Mutating a minibinder against Immunity protein 50

The target was Immunity protein 50: MAKDKLDILSHLFNQIGVELVDIVGGDPDGIFLYVEIGEGWISPNIFKDEGDQIRYLDDNETLSDLLWEAWYAESDEGGIKRWSIMEYEIKQGKVDISFRFPDEVNVETISMDRRQTALRARFGDKPVVYPPMPEGAFELKP

The starting binder was: MSESEKENLERVLDILREEFGEDLTDEELKEILKDIVGKVKAFIYDEETGLLKHININIPEDAEDFLEVIAEVLLKNGYNLPPFRFYIKLIKK

Backbone model:
């Protein structure tokens, strides 16, 4: 029986929701987490609908650790089926989580375009406010 | 891997080697990266709009080529495709 796995995953996704609320602060309504993930890397980008604009937020180590735990737990069934995209939305007291697996993703598209498509589907033309480029980053010029 | 993908990988590897110093052996580079807890943060950025995306890269301690791990992640995320610029930050304790 996969009861223990289902219980583990349910708790992990609840903990992810709690951490998202802690990161965003205040009203949880309109939180959208977009995740792309593969072996050894994760891109979890958080968006909060503030009415007139969408706020972009970075993850933290706790959220990343929870996402990694959930991702690795998916493979326990002797399967190689790990999702590569997760969309996690909190709206009107409900959590909606969807996954896409690698064979459901067009490899010719780029990750940024996929994310921006997901944002438009949820928020339309509402502007997103991004923070400035973090200090201490250096550019990899072509 | 296609011919185009191999050429892109080699270009990214050359850029990374230049940034971290071409004179460093894999063991010397490994020693430097060990102090940063084996983490690299990449940013995809559009200066005109401020659009930002971050990527966390975990480099395993037993990786045979640290820079190849980074380069493959960058390529999966559209490295060298306009209008985006790519930034890297080494994460320290």
């Amino acid at each position: 029986m996969a009861k223990d796995k289902l219980d583990i995953l349910s708790h992990l996704f609840n903990q992810i929701g709690v951490e998202l609320v802690d990161i965003v602060g205040g009203d949880p309504d309109g939180i959208f987490l977009y995740v792309e993930i593969g072996e050894g890397w994760i891109s979890p980008n958080i968006f909060k609908d503030e009415g007139d604009q969408i706020r972009y937020l970075d993850d933290n180590e706790t959220l990343s650790d929870l996402l990694w735990e959930a991702w690795y737990a998916e493979s326990d069934e002797g399967g190689i089926k790990r999702w590569s995209i997760m969309e996690y939305e909190i709206k009107q007291g409900k959590v909606d989580i969807s996954f896409r697996f690698p064979d459901e993703v067009n490899v010719e598209t780029i990750s940024m375009d996929r994310r921006q498509t997901a944002l438009r589907a949820r928020f339309g033309d509402k502007p997103v406010v991004y923070p400035p480029m973090p200090e201490g980053a250096f550019e990899l010029k072509p | 891997m296609s011919e185009s993908e191999k050429e892109n990988l080699e270009r990214v590897l050359d850029i990374l080697r230049e940034e971290f110093g071409e004179d460093l052996t894999d063991e010397e580079l490994k020693e430097i990266l060990k102090d940063i807890v084996g983490k690299v943060k990449a940013f995809i950025y559009d200066e005109e709009t401020g659009l930002l995306k971050h990527i966390n890269i975990n480099i395993p301690e037993d990786a045979e080529d640290f820079l190849e791990v980074i380069a493959e992640v960058l390529l999966k995320n559209g490295y060298n495709l306009p209008p985006f610029r790519f930034y890297i930050k080494l994460i320290k304790k």

All structures and binding outcomes here were predicted by computer, not measured.

The first step was N80V. Should the binder carry it, affinity was predicted to hold about steady. Asn80, in a binder loop, had rested against the target's Pro142, while valine found no lasting partner, so that contact seemed dispensable. The starting design remained the reference, the best design so far and the basis for the next step.

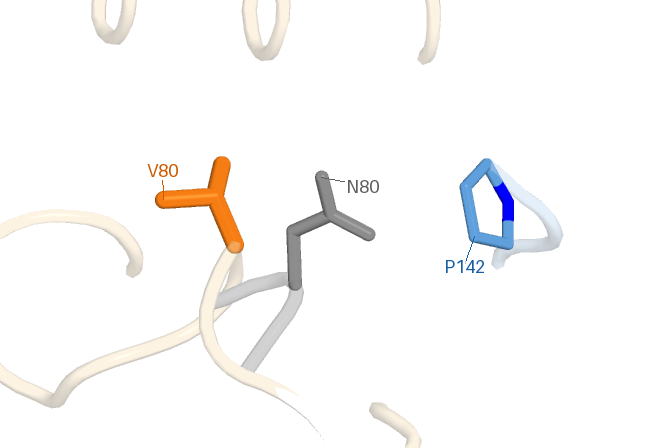
N80V beside target Pro142, with the old side chain gray, the new one orange and the target blue. Dashes in these pictures mark polar contacts in a single prediction; the text counts only contacts that most of the models share.

Within the binder, the paired mutations H54D and K89H decreased predicted affinity. His54, on the second strand, had hydrogen-bonded to the target's Pro44, Asn45, Tyr56, Asp58 and Asp59. Aspartate lost much of this network and put a negative charge near the two target aspartates, which probably repelled it. His89 kept the bond to the backbone of target Glu135, though its share in the result could not be separated.

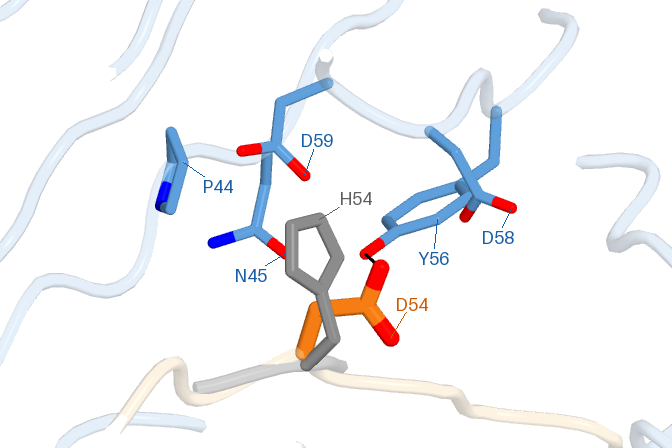
H54D among target Pro44, Asn45, Tyr56, Asp58 and Asp59.

If N58Y was made, the binder was expected to bind far worse. Its loop residue Asn58 had paired backbone to backbone with target Gly40. The variant could not be placed reliably on the target, so crowding by the larger ring was only a possible explanation.

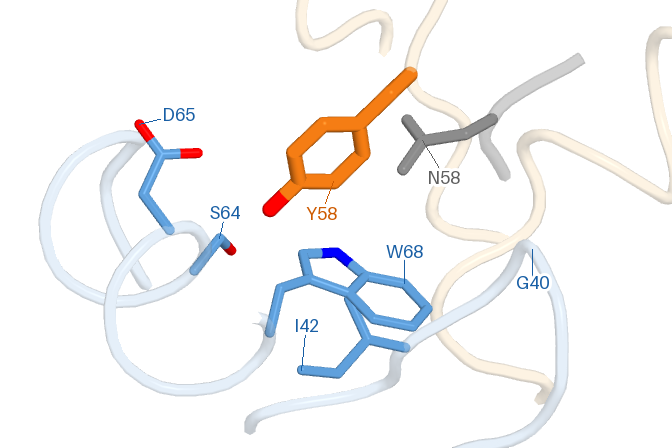
N58Y laid onto the earlier design's pose, near target Gly40, Ile42, Ser64, Asp65 and Trp68.

Should the binder carry L81E, its affinity was predicted to rise. The loop leucine had lain against target Ile110, whereas glutamate made no consistent contact, so the local contacts did not explain the gain. Elsewhere, the binder's first helix engaged differently: Asn8 and Arg11 reached the target's Phe138, Leu140 and Lys141, as Ile15, Leu16 and Glu19 lost contacts there. This variant became the reference.

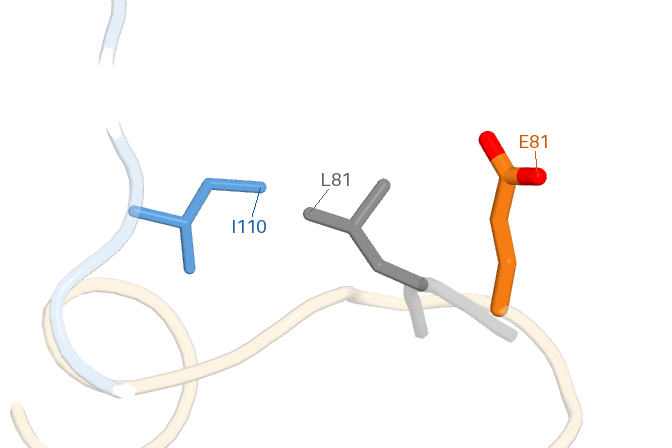
L81E beside target Ile110.

The H54L mutation decreased modelled affinity. Leucine preserved the backbone hydrogen bonds and touched target Pro44 and Asp59, but could not replace histidine's side-chain bonds. The first helix's new contacts also disappeared. Together with H54D, this suggested that the acidic site suited a side chain able to donate hydrogen bonds.

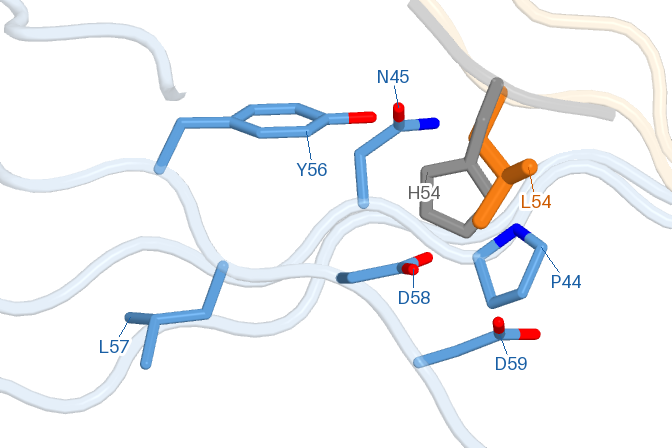
H54L among target Pro44, Asn45, Tyr56, Asp58 and Asp59.

If F43Y and K53D were made together, the binder was predicted to bind better. On its first strand, Tyr43 still lay against target Met133 and Pro134, and added a hydrogen bond to target Asp58, as a hydroxyl allows. On the second, Asp53 traded lysine's bond to target Ser111 for bonds to Ser43 and Asn45, while the binder's Asn77 took up Ser111. Either mutation could have supplied the gain, and both entered the reference.

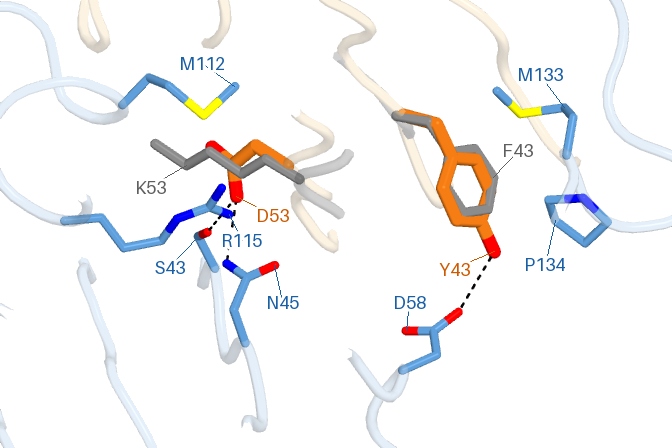
K53D and F43Y with target Ser43, Asn45, Asp58, Met112, Met133 and Pro134.

With L52W, computed affinity held roughly steady. On the binder's second strand, tryptophan kept the backbone bond to target Arg115 and the contact with Tyr130, exchanging Tyr56 and Pro131 for Met133. There seemed to be room for bulk but no reward for it, and leucine stayed.

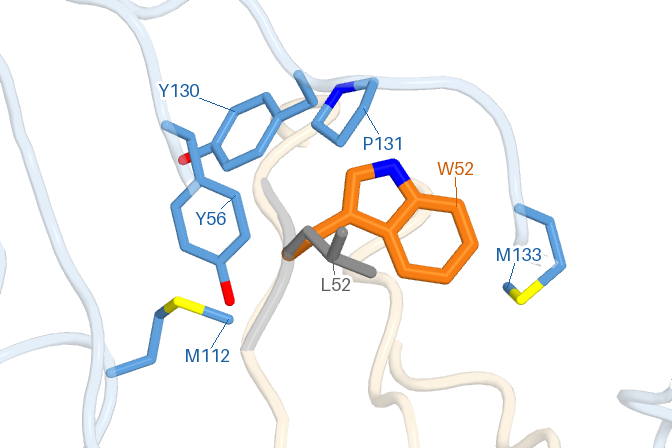
L52W near target Tyr56, Tyr130, Pro131 and Met133.

Next door in the binder, L51E did not appreciably alter predicted affinity. Leucine had touched target Met112, Gln116 and Tyr130. Glutamate lost Met112 but hydrogen-bonded to Gln116, perhaps an even trade. The reference was unchanged.

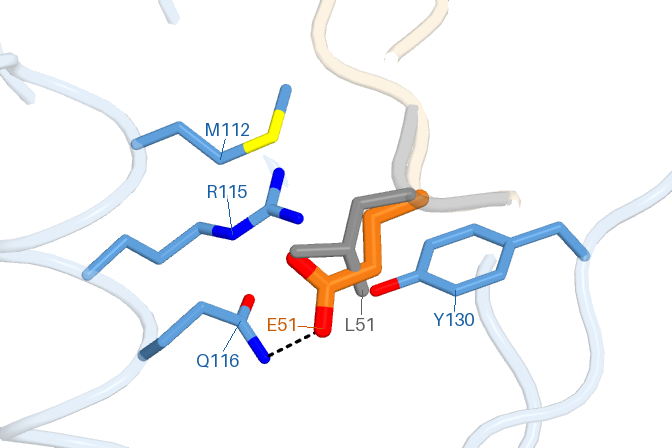
L51E near target Met112, Arg115, Gln116 and Tyr130.

If L67Y and N77Y were both made in the third helix, the binder was expected to bind far worse. Tyr67 reached target Leu140 and Lys141, and Tyr77 bonded to target Ser43 and Ser111. However, Asn77's backbone bonds to Ser111 vanished, and the binder's Leu51 left its three usual partners. The added bulk may have displaced better interactions, though neither mutation was tested alone.

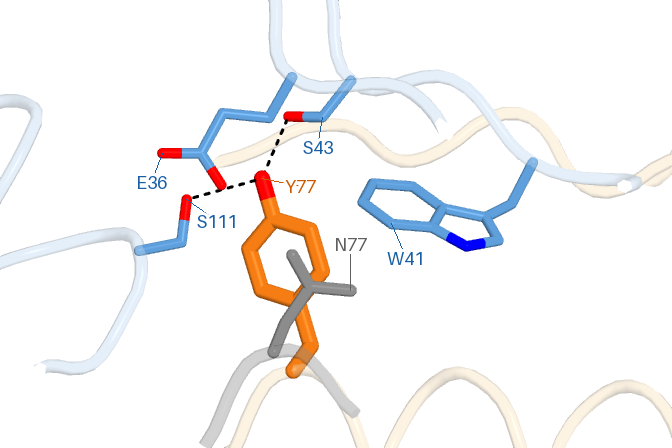
N77Y with target Glu36, Trp41, Ser43 and Ser111.

Should the binder carry I55T and G78V, its affinity was predicted to fall. Thr55, on the second strand, stayed against target Trp41 and added a hydrogen bond to target Ser43, while loop position 78 still only grazed the target. Binder Leu51 again lost its usual partners. A less hydrophobic neighbor for Trp41, or the loss of glycine's flexibility, might have been responsible.

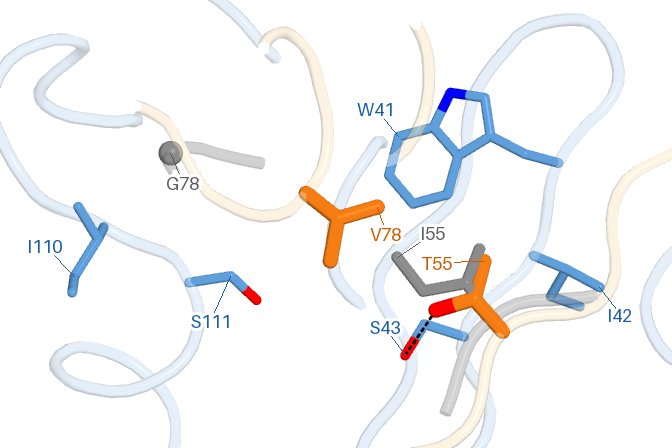
I55T and G78V near target Trp41, Ser43, Ile110 and Ser111.

Within the binder, N56L with G78L sharply decreased modelled affinity. Leu56 kept the second strand's backbone pairing with target Ile42 but lost the hydrogen bond to target Asp59. Leu78 hardly reached the target, yet its neighbor Asn77 lost backbone bonds to target Ser111. Both the missing polar group and the replaced glycine were plausible causes.

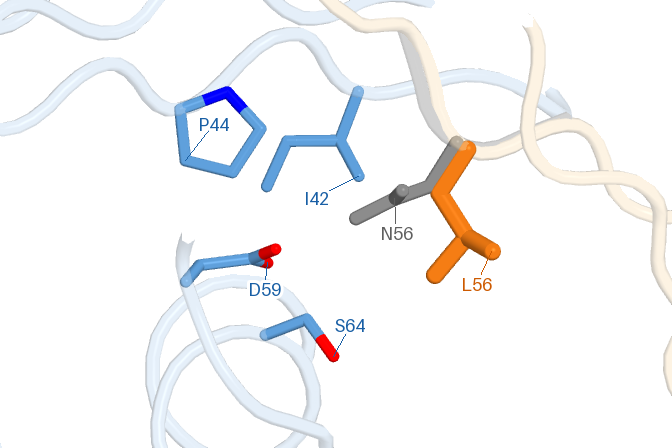
N56L with target Ile42, Pro44, Asp59 and Ser64.

If E81L and I88T were made, the binder was predicted to bind worse. Its Glu81 by now rested on target Pro142, a contact the restored leucine lacked. Thr88, on the third strand, kept isoleucine's contacts with target Phe138 and Leu140. The decline fitted the undoing of L81E, although a more polar residue at 88 may have contributed.

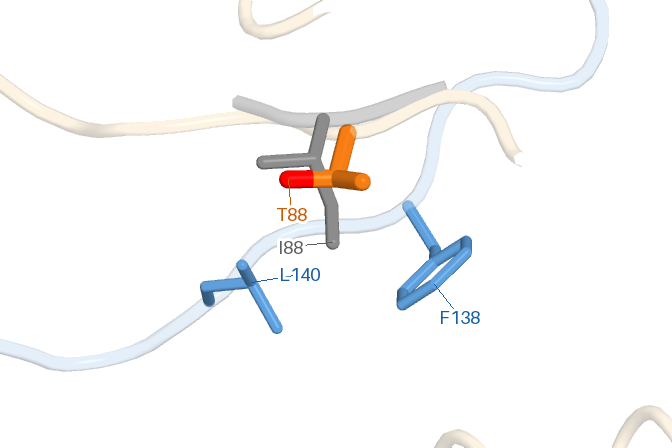
I88T beside target Phe138 and Leu140.

With N8T and I55V, affinity was expected to stay about level. The binder's Thr8 reproduced asparagine's contact with target Leu140 and its bond to the Lys141 backbone, and Val55 still met target Trp41. Similar side chains apparently did similar work, and neither was adopted.

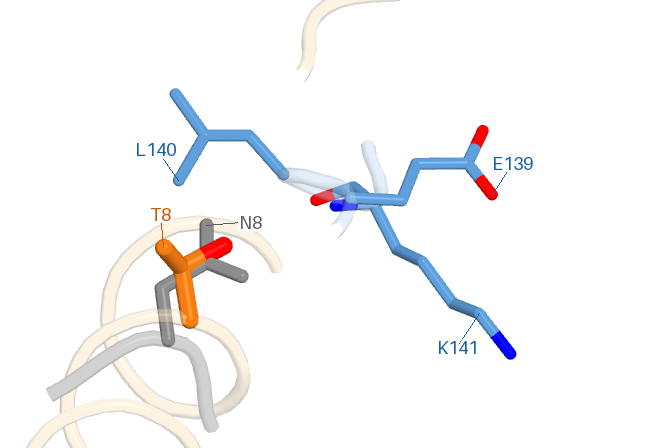
N8T near target Glu139, Leu140 and Lys141.

On the binder's third strand, Y87F left predicted affinity essentially unaltered. Either ring lay against target Met133, Phe138 and Glu139, suggesting that the hydroxyl added little. The reference kept tyrosine.

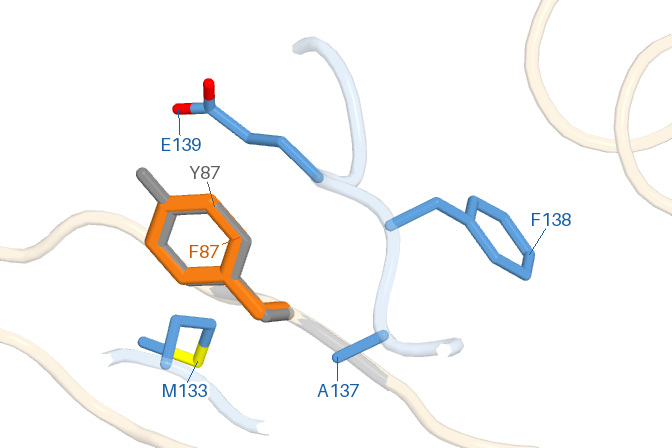
Y87F with target Met133, Ala137, Phe138 and Glu139.

If K76F and I88M were made, the binder was expected to bind about equally well. Phe76, in its third helix, settled against target Trp41, which lysine had only brushed, and Met88 retained the contacts with target Phe138 and Leu140. The extra packing brought no evident benefit, and the pair was set aside.

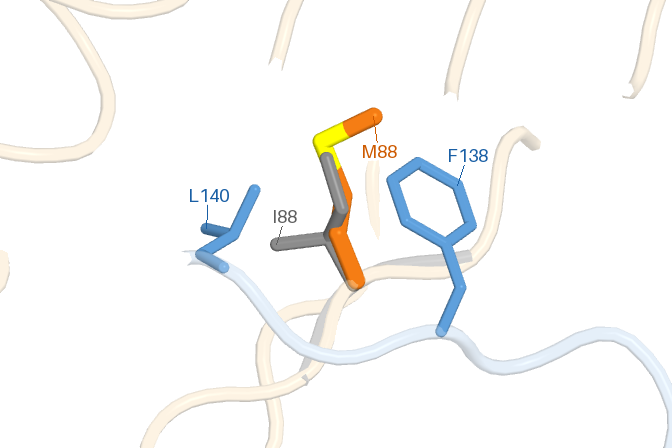
I88M beside target Phe138 and Leu140.

Should the binder carry K39H and L67M, its affinity was predicted to rise. His39, on the first strand, gave up lysine's salt bridge to target Glu61. Met67 nestled against target Leu140, which leucine had scarcely reached, and the binder's Arg11, Lys76 and Phe86 gained contacts too. Flexible methionine may have improved the hydrophobic fit, but its effect was not isolated. Both mutations joined the reference.

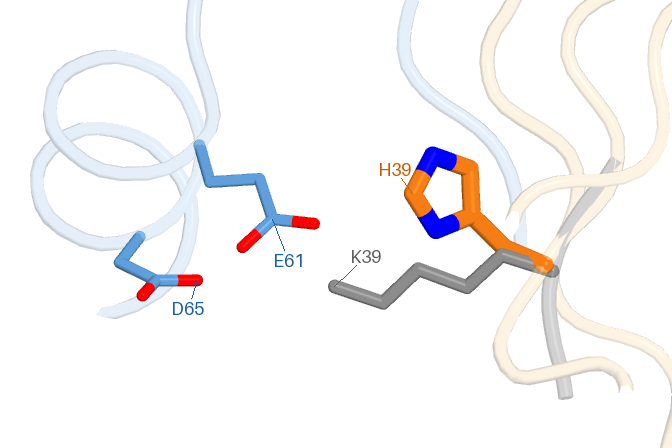
K39H near target Glu61 and Asp65.

Within the binder, I44V with L52A made little difference to computed affinity. Position 44 only skimmed target Met112 with either side chain. Ala52 lost target Tyr56 and Pro131 but kept Tyr130 and the backbone bond to Arg115, again suggesting that size mattered little there. The reference stood.

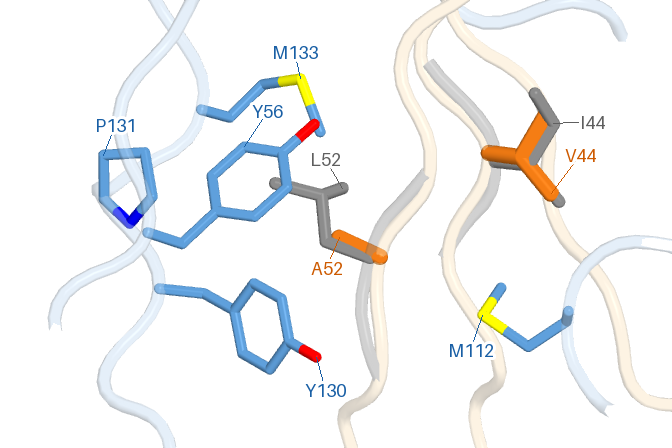
L52A and I44V near target Tyr56, Met112, Tyr130 and Pro131.

If L51I was made, the binder was predicted to bind about as well as before. Isoleucine, similar in size and character, met the same target residues, Met112, Gln116 and Tyr130. Leucine was retained.

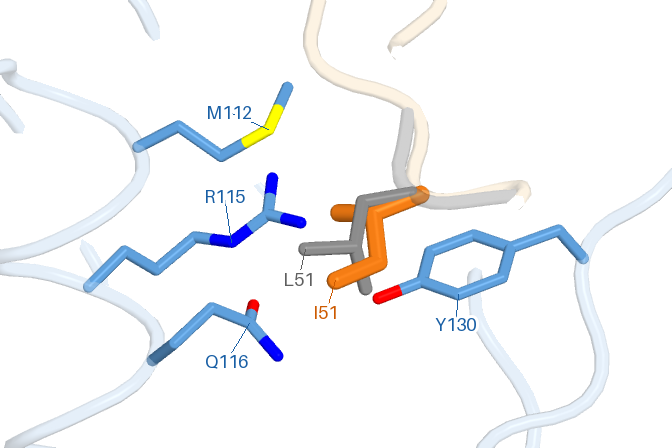
L51I near target Met112, Arg115, Gln116 and Tyr130.

Should the binder carry L52M, its affinity was expected to hold about steady. Like tryptophan, methionine kept target Arg115 and Tyr130 while swapping Tyr56 and Pro131 for Met133. It was not carried forward.

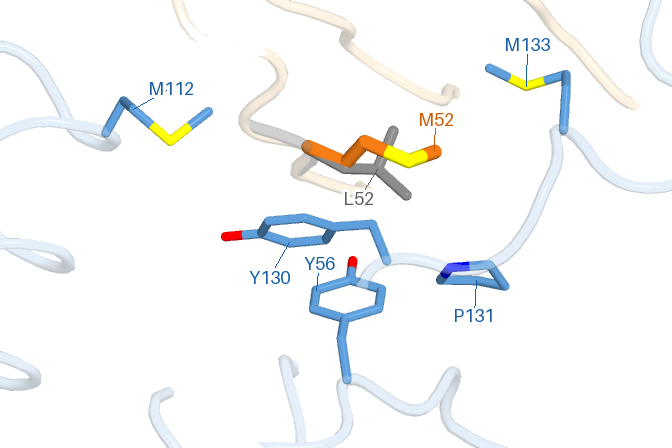
L52M near target Tyr56, Tyr130, Pro131 and Met133.

The best design carried K39H, F43Y, K53D, L67M and L81E, and was predicted to bind far better than the start: MSESEKENLERVLDILREEFGEDLTDEELKEILKDIVGHVKAYIYDEETGLLDHININIPEDAEDFMEVIAEVLLKNGYNEPPFRFYIKLIKK

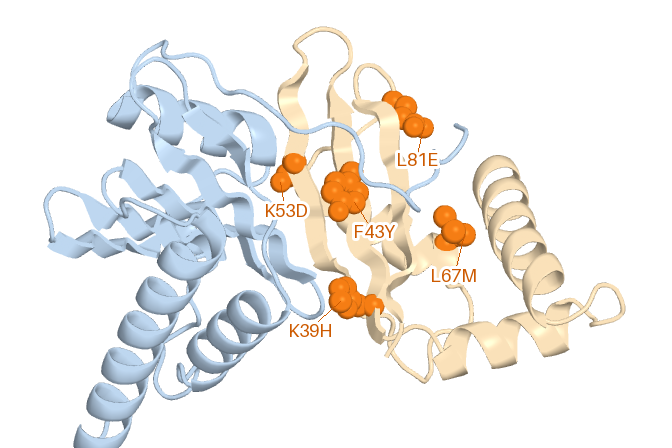
The final complex, with the target pale blue, the binder pale orange and the side chains that differ from the start as orange spheres.

Overall, the predictions favored a binder that paired its backbone with two target segments: Asn56 and Asn58 with the target's Ile42 and Gly40, and Phe86 and Ile88 with its Leu140 and Phe138. Facing the target's acidic Asp58 and Asp59, they favored hydrogen-bond donors and positive charge, supplied by the binder's His54, Asn56, Tyr43 and Lys41. Binder Asp53 and Asn77 added polar links to target Ser43, Asn45 and Ser111. Hydrophobic side chains suited binder position 55, against target Trp41, and positions 67, 87 and 88, along the target's Met133 to Leu140 stretch. Glutamate was preferred to leucine at binder position 81, while 51 and 52 tolerated varied side chains.

The predictions disfavored aspartate or leucine at binder position 54 and tyrosine at 58. They also went against tyrosines at 67 and 77 together and both variants lacking Gly78, although those cautions rested on paired mutations.